Researcher: A phenylalanine in a loop between a strand and a helix is the landmark of this site, on a SAM-dependent methyltransferase from Peptoniphilaceae.
The target sequence is: MDYQIYFIPTPIGNLEDMTIRAINTLKKVDIIACEDTRESKKLLDYYEINKPLTSYHKFNETSKSIEIIENVKEGKTYGVITDQGMPGISDPGHILIKQCIEENVSYTILPT
The starting nanobody is: EVQLVESGGGLVQAGGSLRLSCVASGITISGRLMAWYRQPPGNERDWVATIWKGKTYYADSVKGRFTVSRDNAKNTLYLQMNSLEPEDTATYYCWDNKLEIWGQGTLVTVSS

Co-folded model of the target and the binder:
């Protein structure tokens, strides 16, 4: 894995548009963060992606970002599924991306 | 049934101190990622502090004034608040990250 965190910008309801690269990345990461774990599990099961899921959304993003950053420093890799409604995936104001910059954590945003 | 019950809020003058408690039932809080959030009147709920893996984390606005801790024997999370300012006026909520549950909140009012 070339990065500690992989952002996958795709709506939950549009998993048919998920690239082969995104699917293969999610099969390789240790943990998948997504807004709705129950909805995402149904669709990820369809792709045979059997990974632990954790919630990540605007309400918990500060506490969850702390957990994610500490876990990647311990050697875990994350796939973070973002929907099209999330503000500024490439914006330095995004809490998790800001934490990656401050903590020198490697991340990438996969193409759609 | 898992419950978080906050207490210890009240009216305090600026410069004063309060200690908030969050008593958990139905879970053992030892080792869990737990947090305090607050909601100022007419505003969104804001992150205050987190405790996990023997580490504590604080919002910049409360660093040096607030201390989060826990007593595993009492199954209780604490927030010690010192040097209180009128801007600290809010309802304070205890949060468990894994279950994504809140307590009912305890009101802190800081008068000038």
């Amino acid at each position: 894995m070339d990065y500690q965190i992989y952002f996958i910008p795709t709506p939950i309801g549009n998993l048919e548009d998920m690239t082969i690269r995104a699917i293969n990345t999610l099969k390789k990461v240790d943990i998948i963060a997504c807004e709705d774990t129950r909805e995402s599990k149904k669709l990820l099961d369809y792709y045979e992606i059997n990974k632990p899921l954790t919630s990540y959304h605007k309400f918990n993003e500060t506490s969850k970002s702390i957990e994610i950053i500490e876990n990647v420093k311990e050697g875990k890799t994350y796939g973070v599924i973002t929907d099209q409604g999330m503000p500024g995936i490439s914006d330095p104001g995004h809490i998790l991306i800001k934490q990656c910059i401050e903590e020198n954590v490697s991340y990438t945003i996969l193409p759609t | 049934e898992v419950q978080l019950v906050e207490s210890g809020g009240g009216l305090v003058q600026a410069g004063g101190s309060l200690r908030l408690s969050c008593v958990a039932s139905g879970i053992t809080i030892s080792g869990r990622l737990m947090a305090w959030y607050r909601q100022p009147p007419g505003n969104e709920r804001d992150w205050v502090a987190t405790i996990w893996k023997g580490k504590t984390y604080y919002a910049d606005s409360v660093k040096g004034r607030f201390t989060v801790s826990r007593d595993n024997a009492k199954n209780t999370l604490y927030l010690q608040m010192n040097s209180l300012e009128p801007e600290d006026t809010a309802t304070y909520y205890c949060w468990d990250n894994k279950l994504e549950i809140w307590g009912q909140g305890t009101l802190v009012t800081v008068s000038s």

Modeller: Numbering runs sequentially along each chain, with no antibody scheme. Every structure and every effect on binding here comes from a computer prediction, not a measurement. Each step is compared with the reference, the best design so far.

Researcher: What does Leu33→Phe/Lys53→Asn do, in the nanobody's CDR1 and CDR2?

Modeller: The starting design has no reliable placement on the target, so neither old residue has known partners. The variant ranks lower. It adds a ring and removes a positive charge, but it too is unplaced, so contacts offer no explanation.

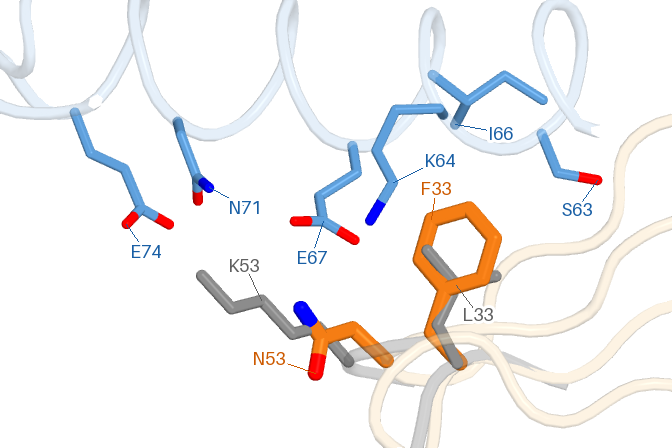
Leu33→Phe/Lys53→Asn near the target's Ser63, Glu67 and Asn71, with old side chains gray, new ones orange and target residues blue. The close-ups each come from a single predicted structure, whose polar contacts are dashed; a bond that most other predictions lack is treated as absent in the text.

Researcher: And Leu33→Phe/Tyr57→Gly, again in CDR1 and CDR2?

Modeller: Tyr57's partners are unknown too. Predicted binding is weaker, and the pose stays uncertain. Glycine gives up a whole aromatic side chain and loosens the backbone, but either mutation could be responsible.

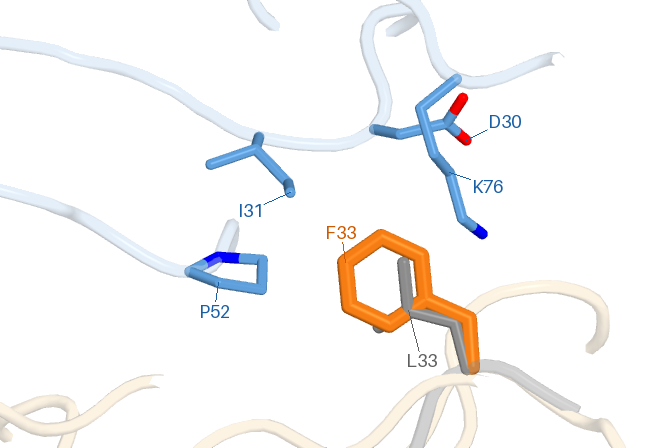
Leu33→Phe near the target's Asp30, Ile31 and Lys76, with the old binder laid onto the new pose.

Researcher: What about Tyr57→Asn/Glu100→Met, which reaches into CDR3?

Modeller: Neither old residue has dependable contacts. This pair underperforms in silico. A ring becomes a small amide and an acid becomes hydrophobic, with no trustworthy pose to show which matters.

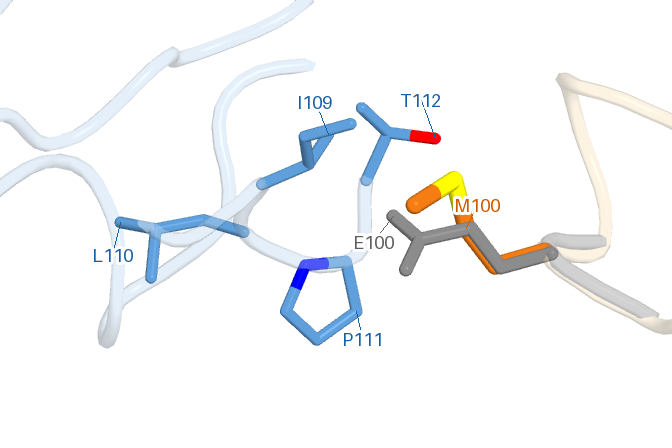
Glu100→Met near the target's Ile109, Leu110 and Pro111, with the old binder laid onto the new pose.

Researcher: How does Lys53→Arg/Tyr57→Thr fare, both in CDR2?

Modeller: With the reference unplaced, I can assign no partners to either. The combination is predicted to be harmful, and the pose remains unresolved. Every variant lacking the ring at 57 has now fallen behind, though always alongside another mutation.

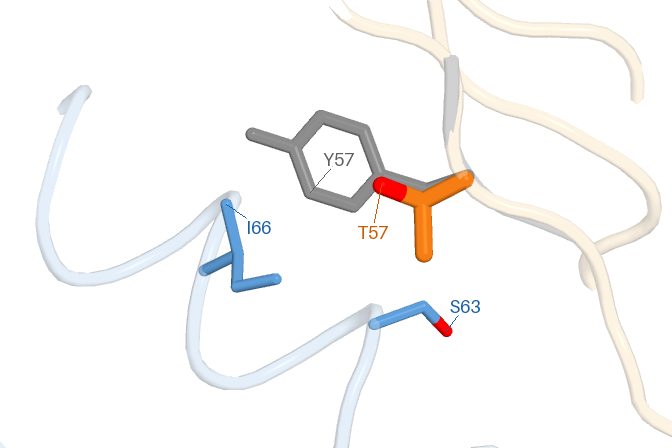
Tyr57→Thr near the target's Ser63 and Ile66, with the old binder laid onto the new pose.

Researcher: And Leu33→Ala alone?

Modeller: What Leu33 touches is still unknown. Trimming it is predicted to be harmless, with about the same rank. No clear pose emerges. The leucine's bulk seems to contribute little here, but the reference keeps it.

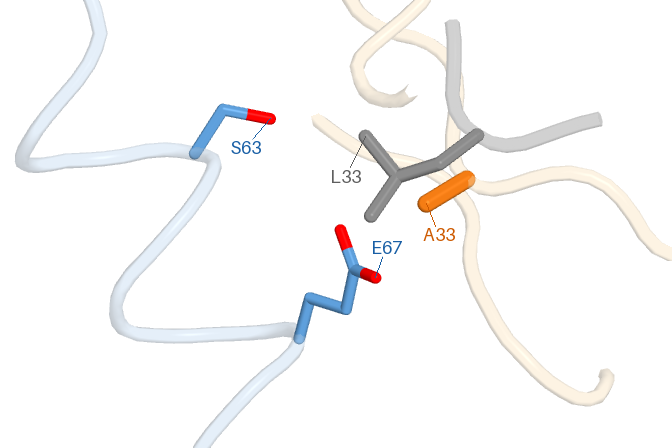
Leu33→Ala near the target's Ser63 and Glu67.

Researcher: What happens with Ala35→His/Thr50→Met, in CDR1 and CDR2?

Modeller: These small residues have no established partners in the reference. The variant ranks lower. Both replacements are larger, so crowding is conceivable, but the placement is too doubtful to show it.

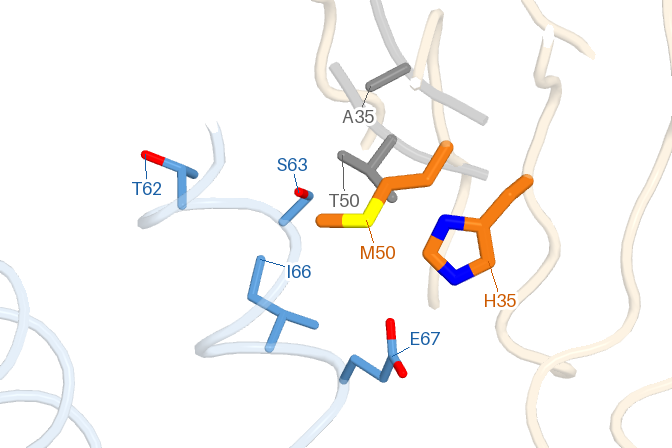
Ala35→His/Thr50→Met near the target's Thr62, Ser63, Ile66 and Glu67.

Researcher: And Lys53→Gln/Glu100→Tyr?

Modeller: That removes two charges, neither with a known partner. Predicted binding is weaker. The nanobody still has no settled position, so the cause is unclear.

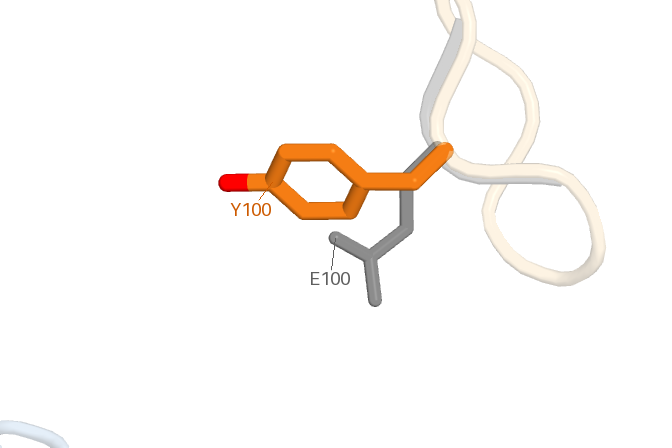
Glu100→Tyr, with the old binder laid onto the new pose and no target residue close enough to draw.

Researcher: What about Lys55→Arg/Tyr57→Phe in CDR2?

Modeller: Neither old side chain can be matched to a target residue. The rank is essentially unchanged, as is the uncertainty over the pose. Keeping a positive charge at 55 and a ring at 57 may explain the tolerance. The starting design remains the reference.

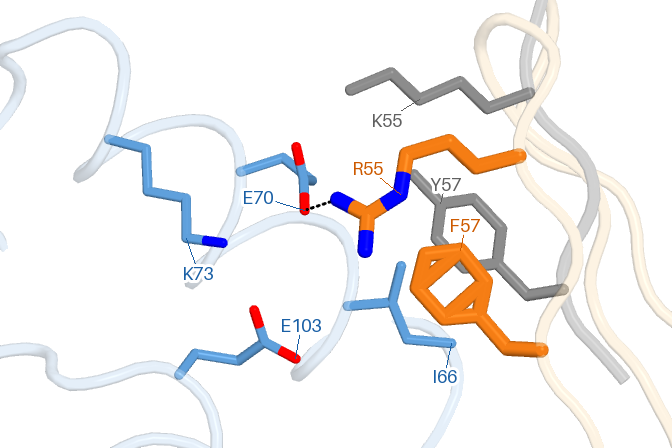
Lys55→Arg/Tyr57→Phe near the target's Ile66, Glu70 and Lys73.

Researcher: And Glu100→Asp by itself?

Modeller: Glu100 has no reliable contacts. Shortening it by one carbon outperforms the reference in silico. A credible pose appears, with Asp100 hydrogen bonding to the target's Ser55, in a strand, and His57, in the following loop. Those bonds may help anchor CDR3 in this design, which becomes the reference.

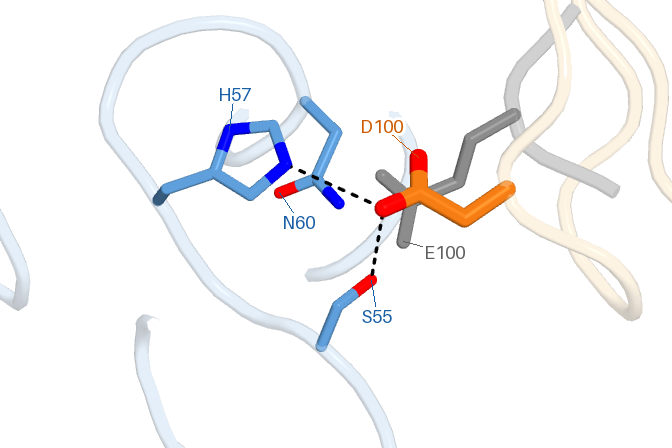
Glu100→Asp beside the target's Ser55, His57 and Asn60.

Researcher: What does Trp52→Phe/Tyr57→His do in CDR2?

Modeller: Both old rings lie along the target's helix, Trp52 against Glu67 and Glu70, and Tyr57 against Ile66. The variant ranks far lower, and the pose is no longer dependable. Smaller rings may cover the helix less well, and histidine is a more polar partner for isoleucine, but the two effects cannot be separated.

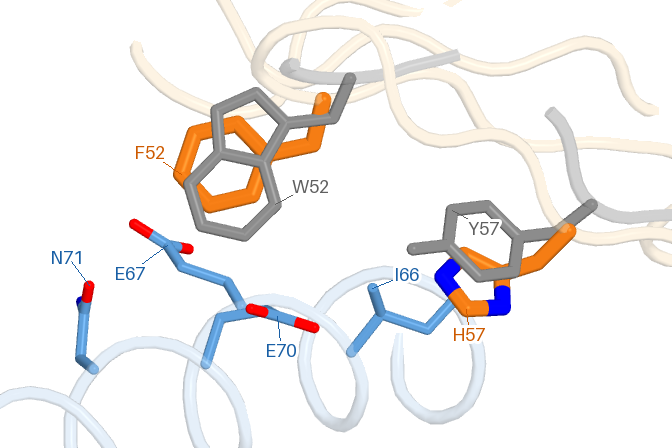
Trp52→Phe/Tyr57→His near the target's Ile66, Glu67, Glu70 and Asn71.

Researcher: And Leu33→Ala/Lys98→Asp, in CDR1 and CDR3?

Modeller: Leu33 rests against the target's Glu67, while Lys98 has no lasting partner. The pair is predicted to be helpful and is carried forward. Ala33 still meets Glu67. Asp98 hydrogen bonds to the target's Thr54 and forms a salt bridge with its Lys64, which plausibly outweighs sitting near the like-charged Glu67.

Elsewhere, the nanobody's Tyr37 and Trp47 trade hydrogen bonds to the target's Ser63 for packing against Ser63 and Ile66, respectively. Its Trp95 leaves Ser63, and its Lys53 gains a bond to the target's Asn71. The charge reversal is a tempting explanation, but it is never tested alone.

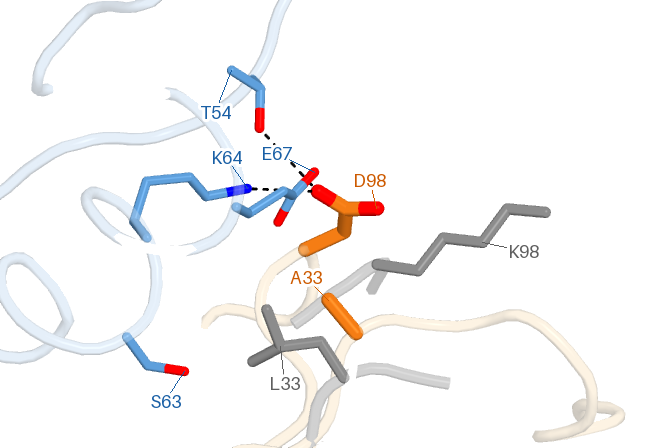
Leu33→Ala/Lys98→Asp beside the target's Thr54, Lys64 and Glu67.

Researcher: How about Tyr57→Trp/Asp100→Glu?

Modeller: Tyr57 lies against the target's Ile66 and Glu70, hydrogen bonding to the latter. Asp100 bonds to the target's Ser55 and His57. Predicted binding is stronger, so both mutations enter the reference.

Trp57 covers the same two residues without the hydrogen bond, and Glu100 bonds to and leans on Ser55 alone. The nanobody's Lys53 and Asp98 lose their bonds to Asn71 and Thr54. With polar contacts disappearing, the broader ring may be what compensates. Aspartate at 100 is evidently dispensable in this setting.

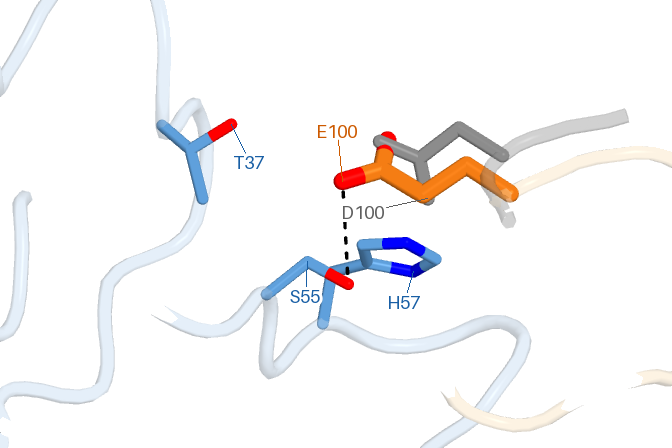
Asp100→Glu beside the target's Thr37, Ser55 and His57.

Researcher: And Trp52→Tyr/Glu100→Leu?

Modeller: Trp52 spans the target's Glu67, Glu70 and Asn71, and Glu100 touches and bonds to its Ser55. This variant outperforms in silico and becomes the reference. Tyr52 keeps those contacts and adds a hydrogen bond to Asn71, which phenylalanine's ring could not offer. Leu100 nestles against the target's Ser55 and His57, suggesting that packing can replace polar bonds there.

The nanobody's Lys53 regains Asn71, while Ala33 and Lys55 settle against Glu67 and Glu70. Its Asn97 loses a backbone bond to the target's Lys64. Either mutation could account for the gain.

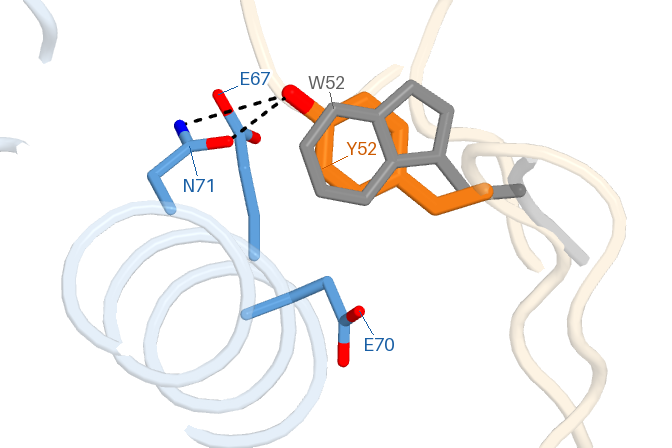
Trp52→Tyr beside the target's Glu67, Glu70 and Asn71.

Researcher: What about Ala35→Pro/Asn97→Asp, in CDR1 and CDR3?

Modeller: Ala35 only grazes the target's Ser63. Asn97 hydrogen bonds to the target's Asn60, Ser63 and Glu67, and fits against Ser63 and Lys64. The variant ranks lower.

Pro35 presses against Ser63. Asp97 keeps a bond to Ser63, touches Asn60 and makes a backbone bond to the target's Ser55, but now puts a negative charge beside Glu67. The nanobody's Tyr37 loses Ser63 and its Thr50 loses Ile66, though Asp98 gains a bond to Ser55's backbone. Repulsion is a likely cost, and proline may add its own.

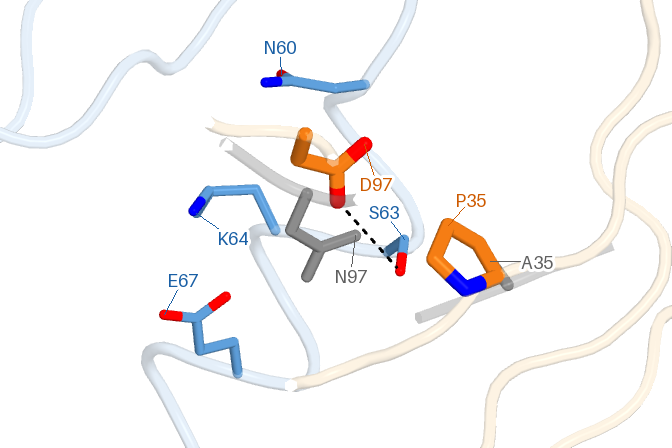
Ala35→Pro/Asn97→Asp beside the target's Asn60, Ser63, Lys64 and Glu67.

Researcher: And Tyr52→Gln/Lys55→Trp in CDR2?

Modeller: Tyr52 covers the target's Glu67, Glu70 and Asn71 and bonds to the last, while Lys55 lies along Glu70 in a salt bridge. Predicted binding is far weaker, and no reliable pose survives. Losing both a ring and a complementary charge probably undermines the hold on this acidic helix.

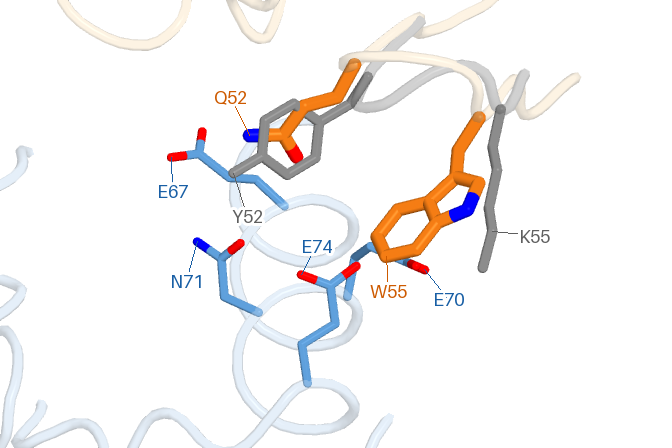
Tyr52→Gln/Lys55→Trp near the target's Glu67, Glu70 and Asn71, with the variant laid onto the earlier design's pose.

Researcher: What does Lys55→Tyr/Leu100→Tyr do?

Modeller: Lys55 pairs with the target's Glu70, and Leu100 sits against the target's Ser55 and His57. This pair underperforms by a wide margin in silico, and the placement becomes uncertain. Both aromatic replacements at 55 remove the salt bridge, whereas arginine, tolerated earlier, keeps the charge. Tyrosine may also be too bulky at 100, so the cause stays open.

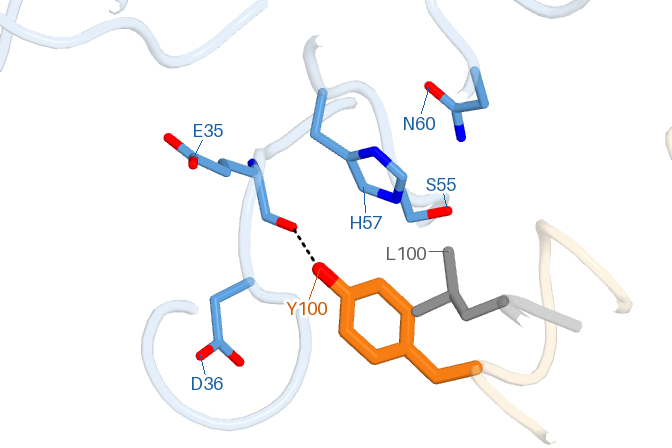
Leu100→Tyr near the target's Ser55, His57 and Asn60.

Researcher: And Ala33→Ser/Asn97→Asp?

Modeller: Ala33 touches the target's Glu67, and Asn97 bonds to its Asn60, Ser63 and Glu67. The combination is predicted to be very harmful. Ser33 still touches Glu67. Asp97 holds on to Ser63 and Lys64 but loses the bonds to Asn60 and Glu67, and the nanobody's Tyr37 again lets go of Ser63. Asparagine can donate a hydrogen bond to glutamate, whereas aspartate would repel it. That fits both Asp97 variants, though the contacts do not explain why this one falls further.

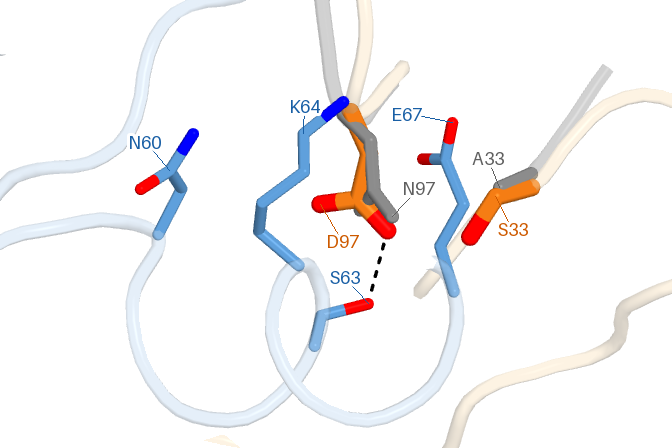
Ala33→Ser/Asn97→Asp beside the target's Asn60, Ser63, Lys64 and Glu67.

Researcher: How does Trp95→Tyr/Asn97→Gly fare in CDR3?

Modeller: Trp95 rests against the target's Asn60, and Asn97 makes its network around Ser63 and Glu67. The variant ranks lower. Tyr95 still meets Asn60, but Gly97 offers only a backbone bond to the target's Ser55. The nanobody's Tyr37 loses its bond to Ser63's backbone, and its Lys55 no longer lies against Glu70. No charge is added, so the amide's own bonds probably matter, although Tyr95 may share the cost.

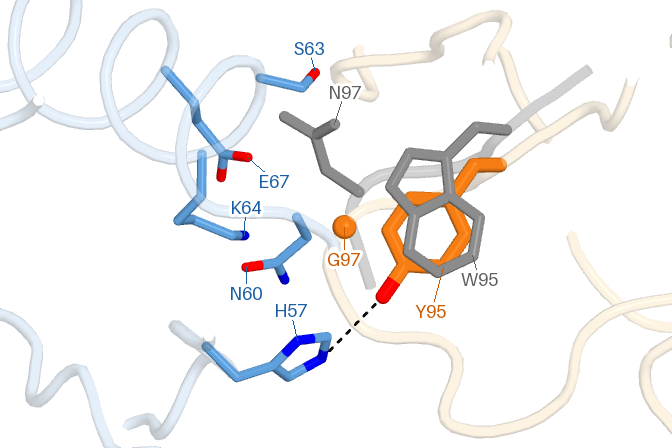
Trp95→Tyr/Asn97→Gly beside the target's Asn60, Ser63 and Glu67.

Researcher: Which design comes out best overall?

Modeller: The one carrying Leu33→Ala/Trp52→Tyr/Tyr57→Trp/Lys98→Asp/Glu100→Leu. It ranks far higher than the start, and its predicted interface is confident.
Its sequence is: EVQLVESGGGLVQAGGSLRLSCVASGITISGRAMAWYRQPPGNERDWVATIYKGKTWYADSVKGRFTVSRDNAKNTLYLQMNSLEPEDTATYYCWDNDLLIWGQGTLVTVSS

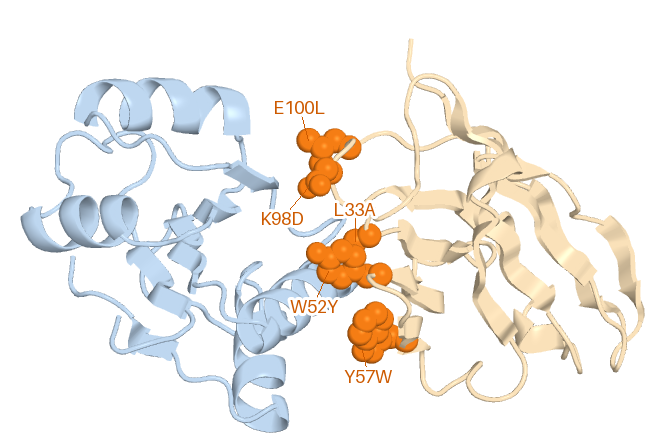
The whole final complex, with the target pale blue, the binder pale orange and side chains that differ from the start as orange spheres.

Researcher: What does this target want from a binder?

Modeller: The predictions favor covering its helix with aromatic rings and matching its charges. In the nanobody's CDR2, Tyr52 spans the target's Glu67, Glu70 and Asn71, and Trp57 covers Ile66 and Glu70. Lys53 and Lys55 supply positive charges for the target's Glu74 and Glu70. The nanobody's Ala33, Tyr37, Trp47 and Thr50 complete the fit from Thr62 to Glu67.

In CDR3, they favor a neutral amide at 97 for the target's Ser63 and Glu67, and an acid at 98 for its Lys64 and Thr54. Trp95 meets the target's Asn60, and a mid-sized residue at 100, leucine in the best design, meets its Ser55 and His57.

They argue against an acid or glycine at 97, losing the positive charge at 53 or 55, dropping the ring at 52 or 57, and added bulk at 33, 35, 50 or 100. Most of these preferences come from paired mutations, and several from uncertain poses, so they remain inferences about predicted binding.